The target is an autotransporter from Solirubrobacterales, possibly a single domain of the full protein. The site spans several strands and their neighbouring loops, and the binder is an antibody Fv, with residues numbered sequentially along each chain.

Target sequence: MATSSATATGRDRPVKEHVDLVLVKKSGMTKFEHKGRATGTVAGTVRSRITLTHSVVLKGTVTITTAAGAVRMTVDGRARSLGLRTKFTGKATIAGGTGRYAKATGVGRFTGVVNRDTWHATIDATGTYRY

Starting heavy and light chains: VH: EVQLQQSGPELVQPGASVKISCKTSGYTSTDYVIHWVKQSHGKSLEWIGGIIVITDLTSYKQSFKDKATLTVDKSSSTAYMELNSLTSEDSAVYYCATNGLRYWGQGTLVTVSA VL: DILLTQSPAILSVSPGERVSFSCRASQSVLLFLHWFQQRINGSPRLLIEYGSTLMSGIPSRFSGSGSGTDFTLTINSVESEDIADYYCQQTFSNPYTFGSGTKLEIK

Structure prediction before any mutation:
């Protein structure tokens, strides 16, 4: 049957995202899981797993799930302040996907603000991707 | 202008339960925790636990897990702490606080008498 | 649980003197250490957050320093309104913990 009706493109496309995250699970002050919603270029639900080293170095994974497939990213960032509302900046790299995004690649930069009391976050990201 | 207003003093008998309220006003963000803190007479402050208002996710100090129950009624912006199986060691002032312990209620005196 | 040890238990000073409060943590809390004032019959009041950040509305005579395990609150020139108990508190690890407190007296 006509499985070839879908067309992948090879050209870079701009991406702009806004993400709101709420805490689902916290292990001490080092491991965090969130759920949330992404709006913008790739819109959908979000899940994240974050490791925070020395309360300032952030690494982890973020998955955006859409009706057309999922995008999985690795994230790497650093705190730029140490207040109740802490700014983090860093890089996101597409590490895989499903459906429409099965062959996706891309990189972006993010700026986020984390409430260190609730551990909820708001994130804005820009970058380029292809799929 | 964030304000936390707690329910009034309680005089209760051993073995009873008490439910303390903490009403927030002046807070425009949904991104807050209500913390609860115990202070026995002449002693330091002891963190009991906290509840994230929008998700009801709770965290407790281990020694309070079987003593305290934290809840919130979002429609009235009121958090509650229920203390069960009261003993004289539970006699204390109990505070609610929010926004990283920046705003504190006035405290609720609980006295457990024989 | 992270133990916060405050010393001394009581500070007795004259008005205008410089005073320092010590707080030592049983393990590093990095900069996640905060200072509170509690006047008699009052609720705790946050003075300093994250080691050294002075809260809005707190007089500039208050300052905080230190990191890791060793922290200091300083009042540069004590005033009579500063009579209170002072507590340190950490948010590095759950459960949050407070120090035992230091009482400031004016002689």
């Amino acid at each position: 049957m006509a499985t070839s009706s879908a067309t992948a493109t090879g050209r870079d496309r701009p991406v702009k995202e806004h993400v709101d995250l709420v805490l689902v699970k916290k292990s001490g002050m080092t491991k965090f899981e969130h759920k949330g919603r992404a709006t913008g270029t790739v819109a959908g639900t979000v899940r994240s797993r974050i490791t925070l080293t020395h309360s300032v170095v952030l690494k982890g994974t973020v998955t955006i799930t859409t009706a057309a497939g999922a995008v999985r990213m690795t994230v790497d960032g650093r705190a730029r302040s140490l207040g109740l509302r802490t700014k983090f900046t860093g890089k996101a790299t597409i590490a895989g996907g499903t459906g429409r995004y099965a062959k996706a690649t891309g990189v972006g930069r993010f700026t986020g603000v984390v409430n260190r009391d609730t551990w909820h976050a708001t994130i804005d990201a820009t970058g380029t991707y292809r799929y | 202008e964030v304000q936390l207003q707690q329910s009034g003093p309680e005089l209760v008998q051993p073995g009873a339960s008490v439910k303390i309220s903490c009403k927030t006003s002046g807070y425009t963000s949904t991104d807050y925790v209500i913390h609860w803190v115990k202070q026995s007479h002449g002693k330091s402050l002891e963190w009991i636990g906290g509840i994230i208002v929008i998700t009801d996710l709770t965290s407790y100090k281990q020694s309070f897990k079987d003593k305290a129950t934290l809840t919130v009624d979002k429609s009235s912006s009121t958090a509650y702490m229920e203390l069960n199986s009261l003993t004289s060691e539970d006699s204390a002032v109990y505070y609610c606080a929010t926004n990283g312990l920046r705003y504190w209620g006035q405290g609720t005196l609980v006295t457990v008498s024989a | 649980d992270i133990l916060l040890t405050q010393s001394p238990a009581i500070l007795s000073v004259s008005p205008g003197e410089r005073v320092s409060f010590s707080c030592r943590a049983s393990q590093s809390v990095l900069l996640f250490l905060h200072w509170f004032q509690q006047r008699i019959n009052g609720s705790p009041r946050l003075l300093i957050e994250y080691g050294s950040t002075l809260m809005s509305g707190i007089p500039s005579r208050f300052s905080g320093s230190g990191s890791g395990t060793d922290f200091t609150l300083t009042i540069n020139s004590v005033e009579s309104e500063d009579i209170a108990d002072y507590y340190c508190q950490q948010t590095f690890s759950n459960p949050y913990t407070f120090g035992s407190g230091t009482k400031l007296e004016i002689k």

In the starting complex, heavy D31 hydrogen-bonds to target N115, T118 and H120, while heavy H35 and the backbone of heavy G100 bond to target D117. Heavy L57 rests on target L23, and heavy R102 on target L84. The light chain covers target M29, H54, S55, L82, G83 and R116 with leucines and aromatic rings.

All structures and outcomes here come from structure prediction, and no binding was measured. Each candidate is built on, and compared with, the best design so far, called the template. Binder residues are labelled heavy or light.

## Candidate 1

Light T91S + N94E ranks better than the starting design and becomes the template. In CDR-L3, light N94 only grazes target K26 and M29, whereas glutamate forms a salt bridge with K26 and packs against M29. Light 91 stays at the fringe of M29. Elsewhere, light Y50 gains a hydrogen bond to the backbone of target L84, and light L30 loses its packing on target H54. The new charge pair is the likeliest source of the gain, although neither change is tested alone.

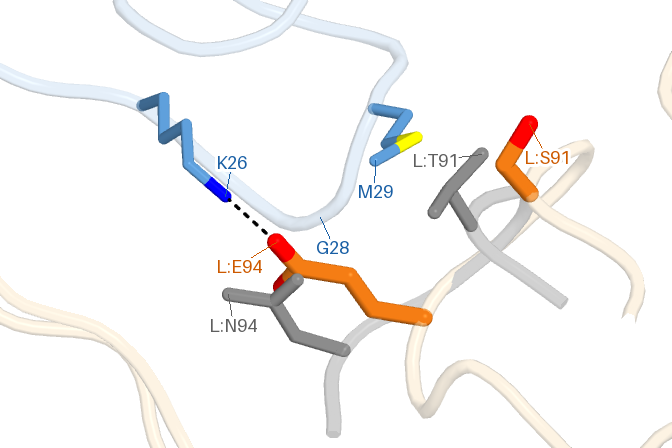
Light N94E and T91S near target K26, G28 and M29, with old side chains in gray, new ones in orange and target residues in blue. Dashes in these pictures mark polar contacts in a single prediction; some don't hold up in repeat predictions, and the text doesn't count them.

## Candidate 2

Heavy V33S with light F92M + Y96A ranks about level with the template, which is kept. In CDR-H1, serine trades valine's packing on target T118 for hydrogen bonds to target D117. Light M92 still packs on target H54 and adds a backbone bond to S55, but light A96 loses the tyrosine's contact with target M29. Gains and losses may cancel, or each may be small.

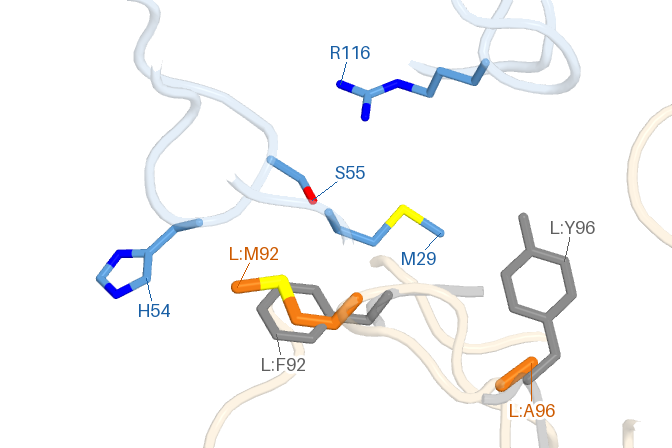
Light F92M and Y96A with target M29, H54, S55 and R116.

## Candidate 3

Heavy G100L with light E94R ranks worse. Arginine still packs on target M29, but it replaces the salt bridge with a positive charge beside target K26. Heavy L100, in CDR-H3, keeps the backbone bond to target D117 and adds packing on L84, R116 and D117, while light Y50 loses its bond to L84. Charge repulsion is a plausible cause, though the leucine may contribute.

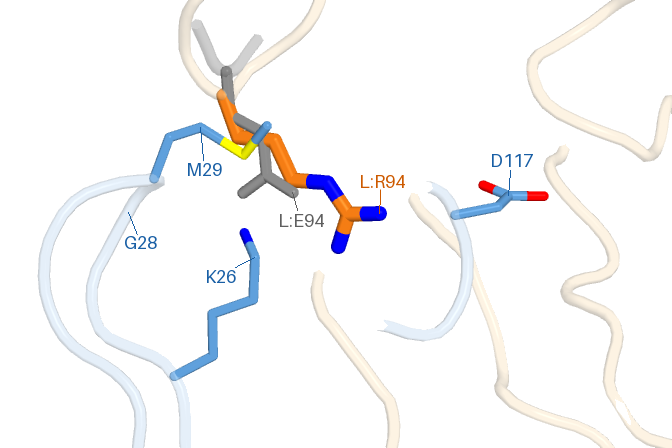
Light E94R with target K26, G28, M29 and D117.

## Candidate 4

With heavy G100R and light F32L, the design ranks far worse. No reliable complex is predicted, so the new contacts are unknown. In the template, heavy G100 brings its backbone up to target D117, and light F32 in CDR-L1 lies against target S55, L82 and R116. An arginine near R116 could be unfavorable, but the effects of the two changes cannot be separated.

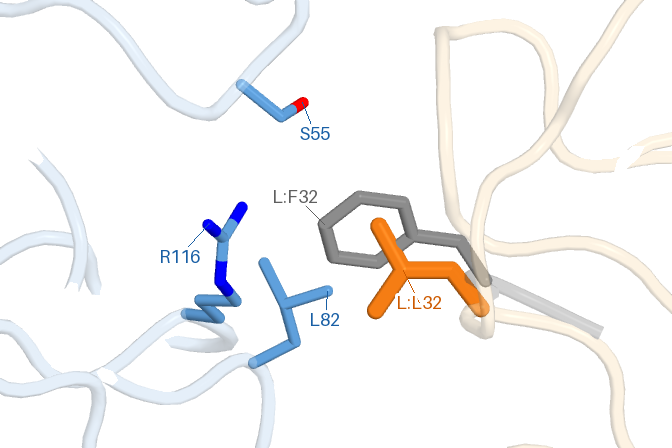
Light F32L with target S55, L82 and R116.

## Candidate 5

Light E94F ranks far worse on its own. The ring packs against target K26 and M29 but cannot form glutamate's salt bridge. Nonpolar contact is apparently no substitute for a negative charge facing this lysine.

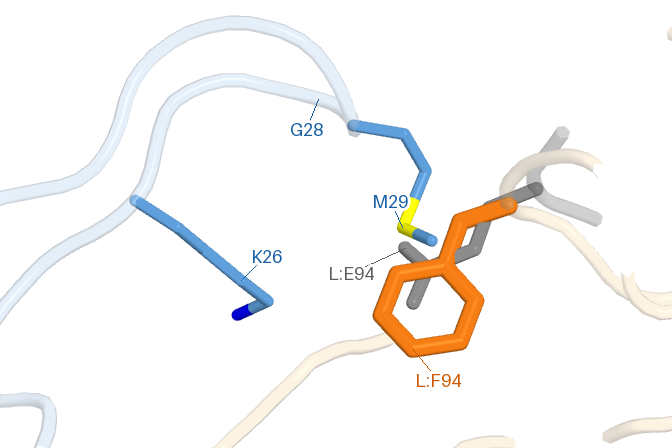
Light E94F with target K26, G28 and M29.

## Candidate 6

Combining heavy L57N with light F92Y ranks far worse and leaves the placement of the antibody uncertain. In the template, heavy L57 in CDR-H2 lies along target L23, V24 and K25, and light F92 packs on target H54 and S55. Polar asparagine may suit that greasy strand poorly, or the tyrosine hydroxyl may be hard to accommodate.

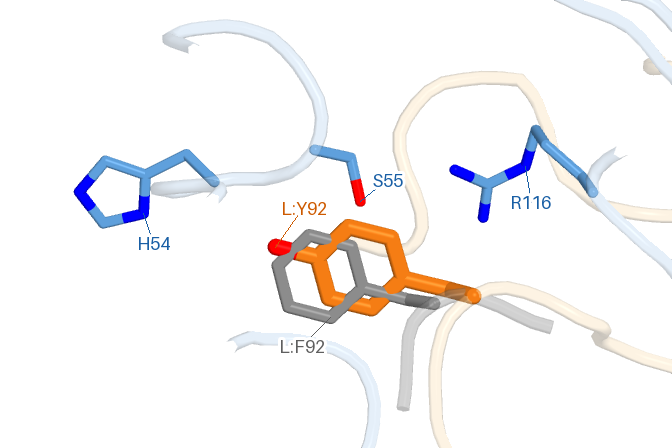
Light F92Y with target H54, S55 and R116.

## Candidate 7

Heavy S59V with light L30D ranks worse. Heavy 59 loses its faint contact with target K26, and light 30, once at the edge of target H54 and V56, now only brushes H54. Other light-chain packing also disappears: F32 on target L82, F92 on target S55 and Y96 on target M29. These peripheral changes may therefore act by disturbing how the light-chain loops sit.

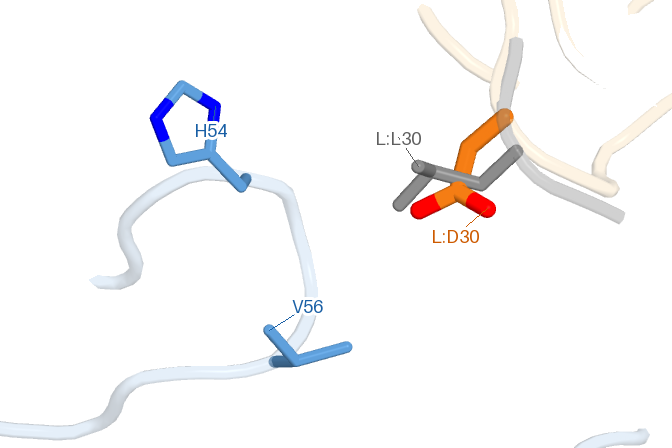
Light L30D with target H54 and V56.

## Candidate 8

The set of heavy D31Y and light S91L + E94D ranks worse. Heavy Y31 packs on target V22 and H120 but gives up aspartate's hydrogen bond to H120. Light L91 has no stable contact, where serine grazed target M29. Light D94 retains both the salt bridge to target K26 and the packing on M29. The lost hydrogen bond may matter, but any of the three changes could be responsible.

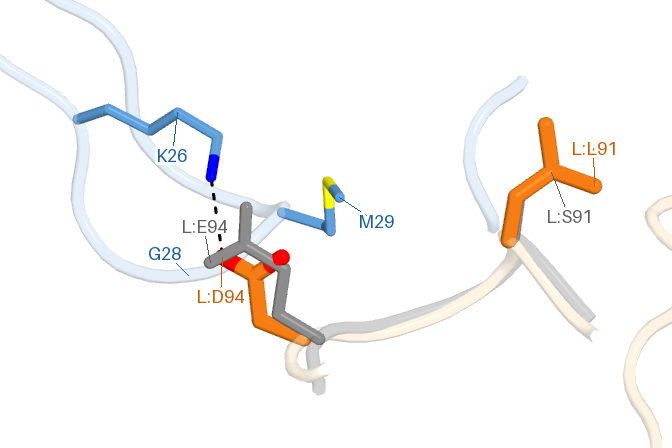
Light E94D and S91L with target K26, G28 and M29.

## Candidate 9

Heavy G100S with light L30D + Y50F ranks far worse, with no dependable model of the complex. Light Y50, in CDR-L2, packs on target L82 and G83 in the template and hydrogen-bonds to the L84 backbone; phenylalanine lacks its hydroxyl. The candidate also adds a side chain where heavy G100 meets target D117 and repeats the light L30D of candidate 7, so the cause remains unresolved.

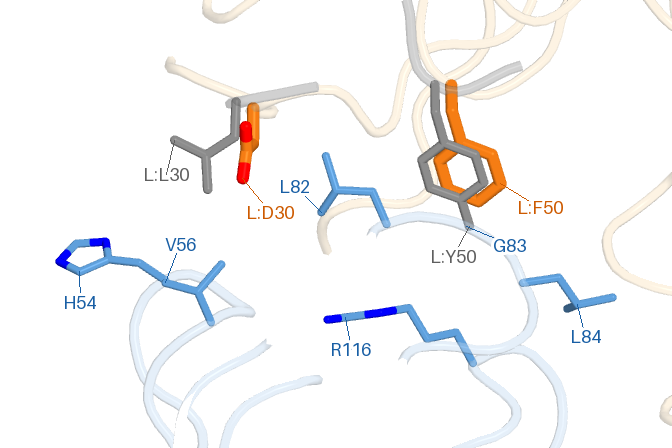
Light Y50F and L30D with target H54, V56, L82, G83, L84 and R116.

## Candidate 10

Taken alone, light E94D ranks worse. The salt bridge to target K26 survives, but the packing on target M29 is lost. Glutamate's extra methylene probably makes it easier to serve both residues. Aspartate does reach both in candidate 8, so this explanation is tentative, but charge alone does not appear sufficient.

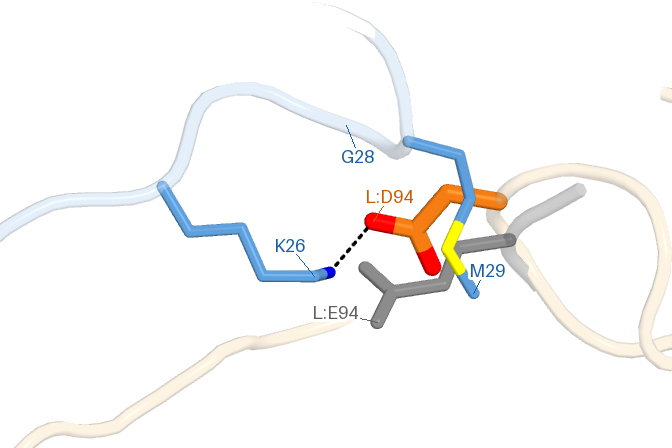
Light E94D with target K26, G28 and M29.

## Candidate 11

Light L31I ranks better and is carried into the template. Leucine and isoleucine both pack on target L82, a natural partner for an aliphatic side chain. Heavy I52 loses its packing on target T118, and light F32 and F92 lose theirs on target S55. These contacts do not explain the improvement.

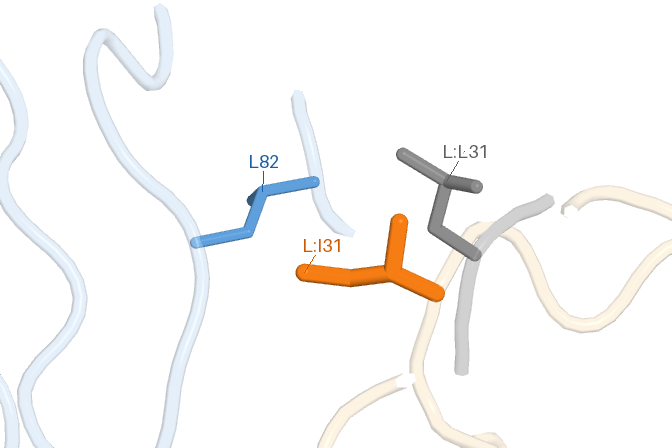
Light L31I with target L82.

## Candidate 12

Heavy V33S by itself leaves the ranking essentially unchanged and is not adopted here. As in candidate 2, serine gives up packing on target T118 and hydrogen-bonds to target D117. Heavy D31 also gains bonds to target N115 and T118. The added polar contacts may only offset the lost packing and the cost of displacing water.

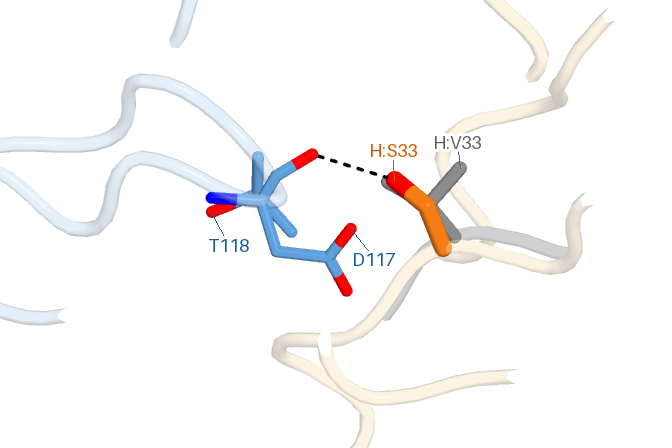
Heavy V33S with target D117 and T118.

## Candidate 13

Heavy D31S + L57G with light S93T ranks far worse, and the prediction settles on no clear binding mode. The changes remove the carboxylate that bonds to target H120 and the leucine that covers target L23, while light S93 only skims target M29 in the template. The heavy-chain losses are the likelier causes, in line with candidates 6 and 8, though neither is isolated.

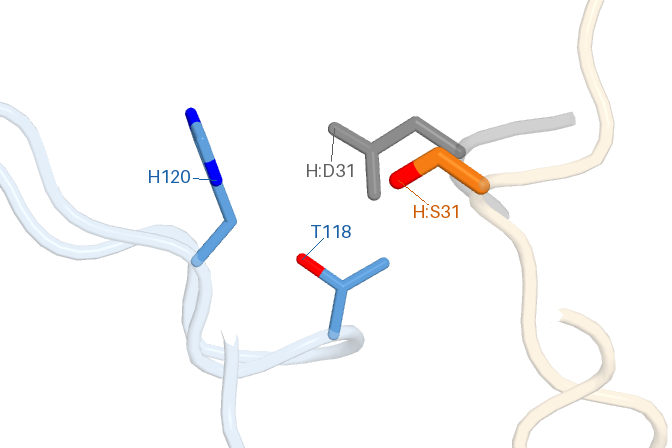
Heavy D31S with target T118 and H120.

## Candidate 14

Heavy V33S + I54R with light F92D ranks better, and all three changes enter the template. Heavy S33 again bonds to target D117. In CDR-H2, heavy R54 packs on target V22, which isoleucine scarcely reached. Light D92 replaces a loosely placed ring with a hydrogen bond to target H54. Light S28 and L30 also engage H54, and heavy I52 returns to target T118. Since V33S alone has little effect, the gain probably involves one or both of the other changes.

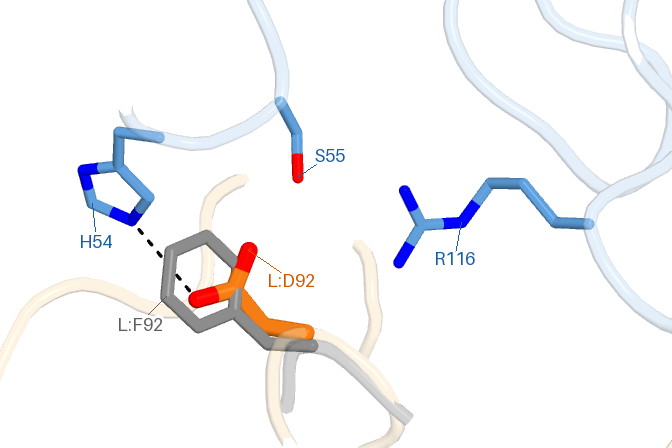
Light F92D with target H54, S55 and R116.

## Candidate 15

Light M55Q ranks about the same, so methionine stays. Neither side chain makes a lasting contact with the target from this CDR-L2 position, which fits the lack of effect.

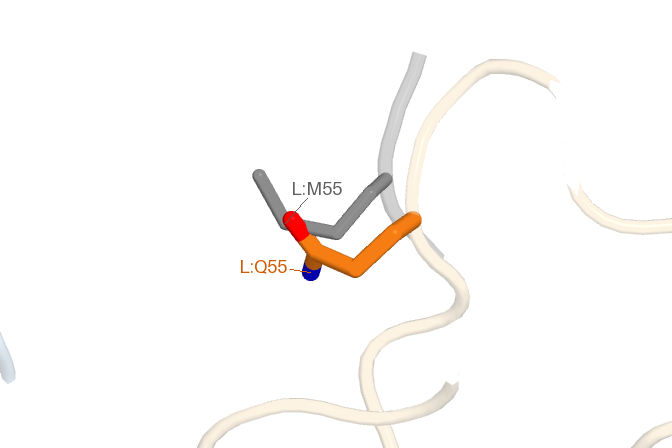
Light M55Q, with no target residue close enough to be drawn.

## Candidate 16

Heavy Y32T + N99W with light F32V ranks better and becomes the template. Before and after, heavy 32 is only marginally in contact with target D117 and T118, as is heavy 99 with target L84 and D117. Light V32 gives up most of the ring's packing on target L82, G83 and R116, and light Y50 loses its bond to the L84 backbone. Heavy D31, however, gains packing on target N115 and T118 and a backbone bond to N115. The benefit may be indirect, through a reseating of the loops, and cannot be assigned to one change.

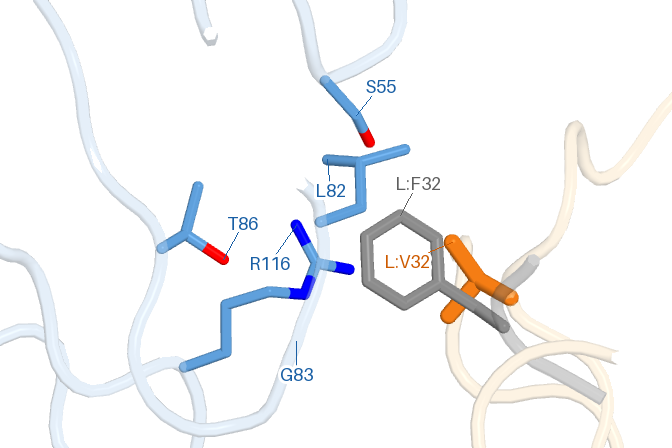
Light F32V with target S55, L82, G83 and R116.

## Candidate 17

For light D92N, the ranking is about unchanged, and aspartate is retained. Asparagine keeps the hydrogen bond to target S55 but not the one to H54, and light S28 and L30 also lose their contacts with H54. This suggests that neither the negative charge nor these H54 contacts are essential.

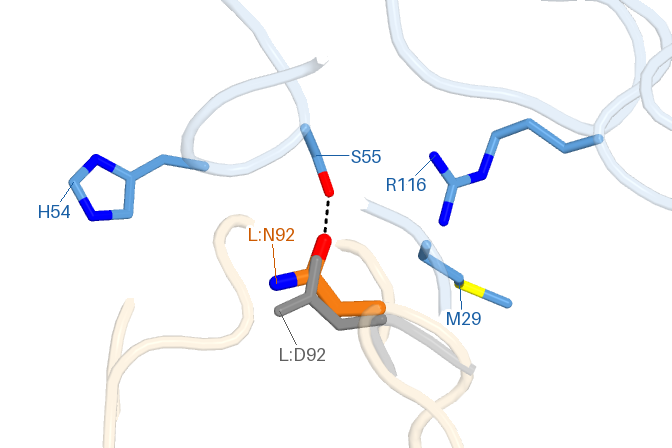
Light D92N with target M29, H54, S55 and R116.

## The resulting design

Candidate 16 is the best design overall. It ranks far better than the start, and its interface is predicted with confidence. It carries heavy Y32T + V33S + I54R + N99W and light L31I + F32V + T91S + F92D + N94E.

Final heavy and light chains: VH: EVQLQQSGPELVQPGASVKISCKTSGYTSTDTSIHWVKQSHGKSLEWIGGIIVRTDLTSYKQSFKDKATLTVDKSSSTAYMELNSLTSEDSAVYYCATWGLRYWGQGTLVTVSA VL: DILLTQSPAILSVSPGERVSFSCRASQSVLIVLHWFQQRINGSPRLLIEYGSTLMSGIPSRFSGSGSGTDFTLTINSVESEDIADYYCQQSDSEPYTFGSGTKLEIK

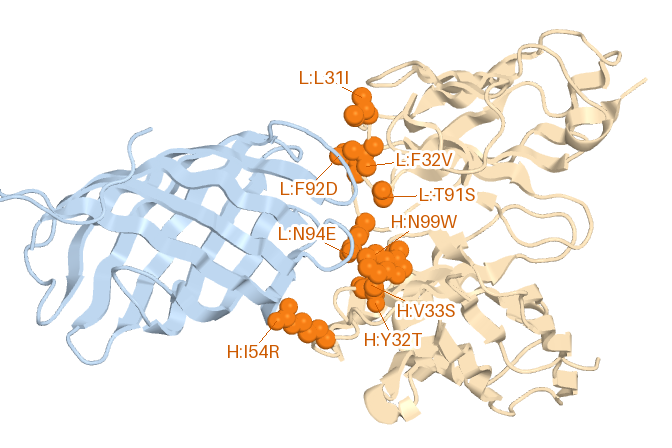
The whole final complex, with the target in pale blue, the binder in pale orange and the side chains that differ from the start as orange spheres.

## What the target wants

The clearest preference in the predictions is for glutamate at light 94, pairing with target K26 while packing on M29. Aspartate ranks worse there and phenylalanine far worse, and a positive charge also appears unfavorable.

The target loop from N115 to T118, together with H120, is held largely by hydrogen bonds in the final model. Heavy D31 bonds to N115, T118 and H120, heavy R54 to H120, and heavy S33, H35 and G100 to D117. The backbone of light S91 bonds to R116. Target H54 and S55 take a small polar residue at light 92, with aspartate and asparagine ranking alike.

Around these polar contacts, the predictions favor nonpolar cover: heavy L57 on target L23, heavy I52 on T118, light Y96 on M29, and light L30, I31 and Y50 around L82. Isoleucine is preferred to leucine at light 31, while a large ring at light 32 is dispensable in the final setting.

Every candidate that replaces heavy D31, L57 or G100, or light L30 or Y50, ranks worse or far worse. Those replacements always come with other changes, so avoiding them is a precaution. Extra packing or hydrogen bonds do not by themselves ensure a better rank, and the predictions favor matching the charge and reach of each side chain to the target residue it faces.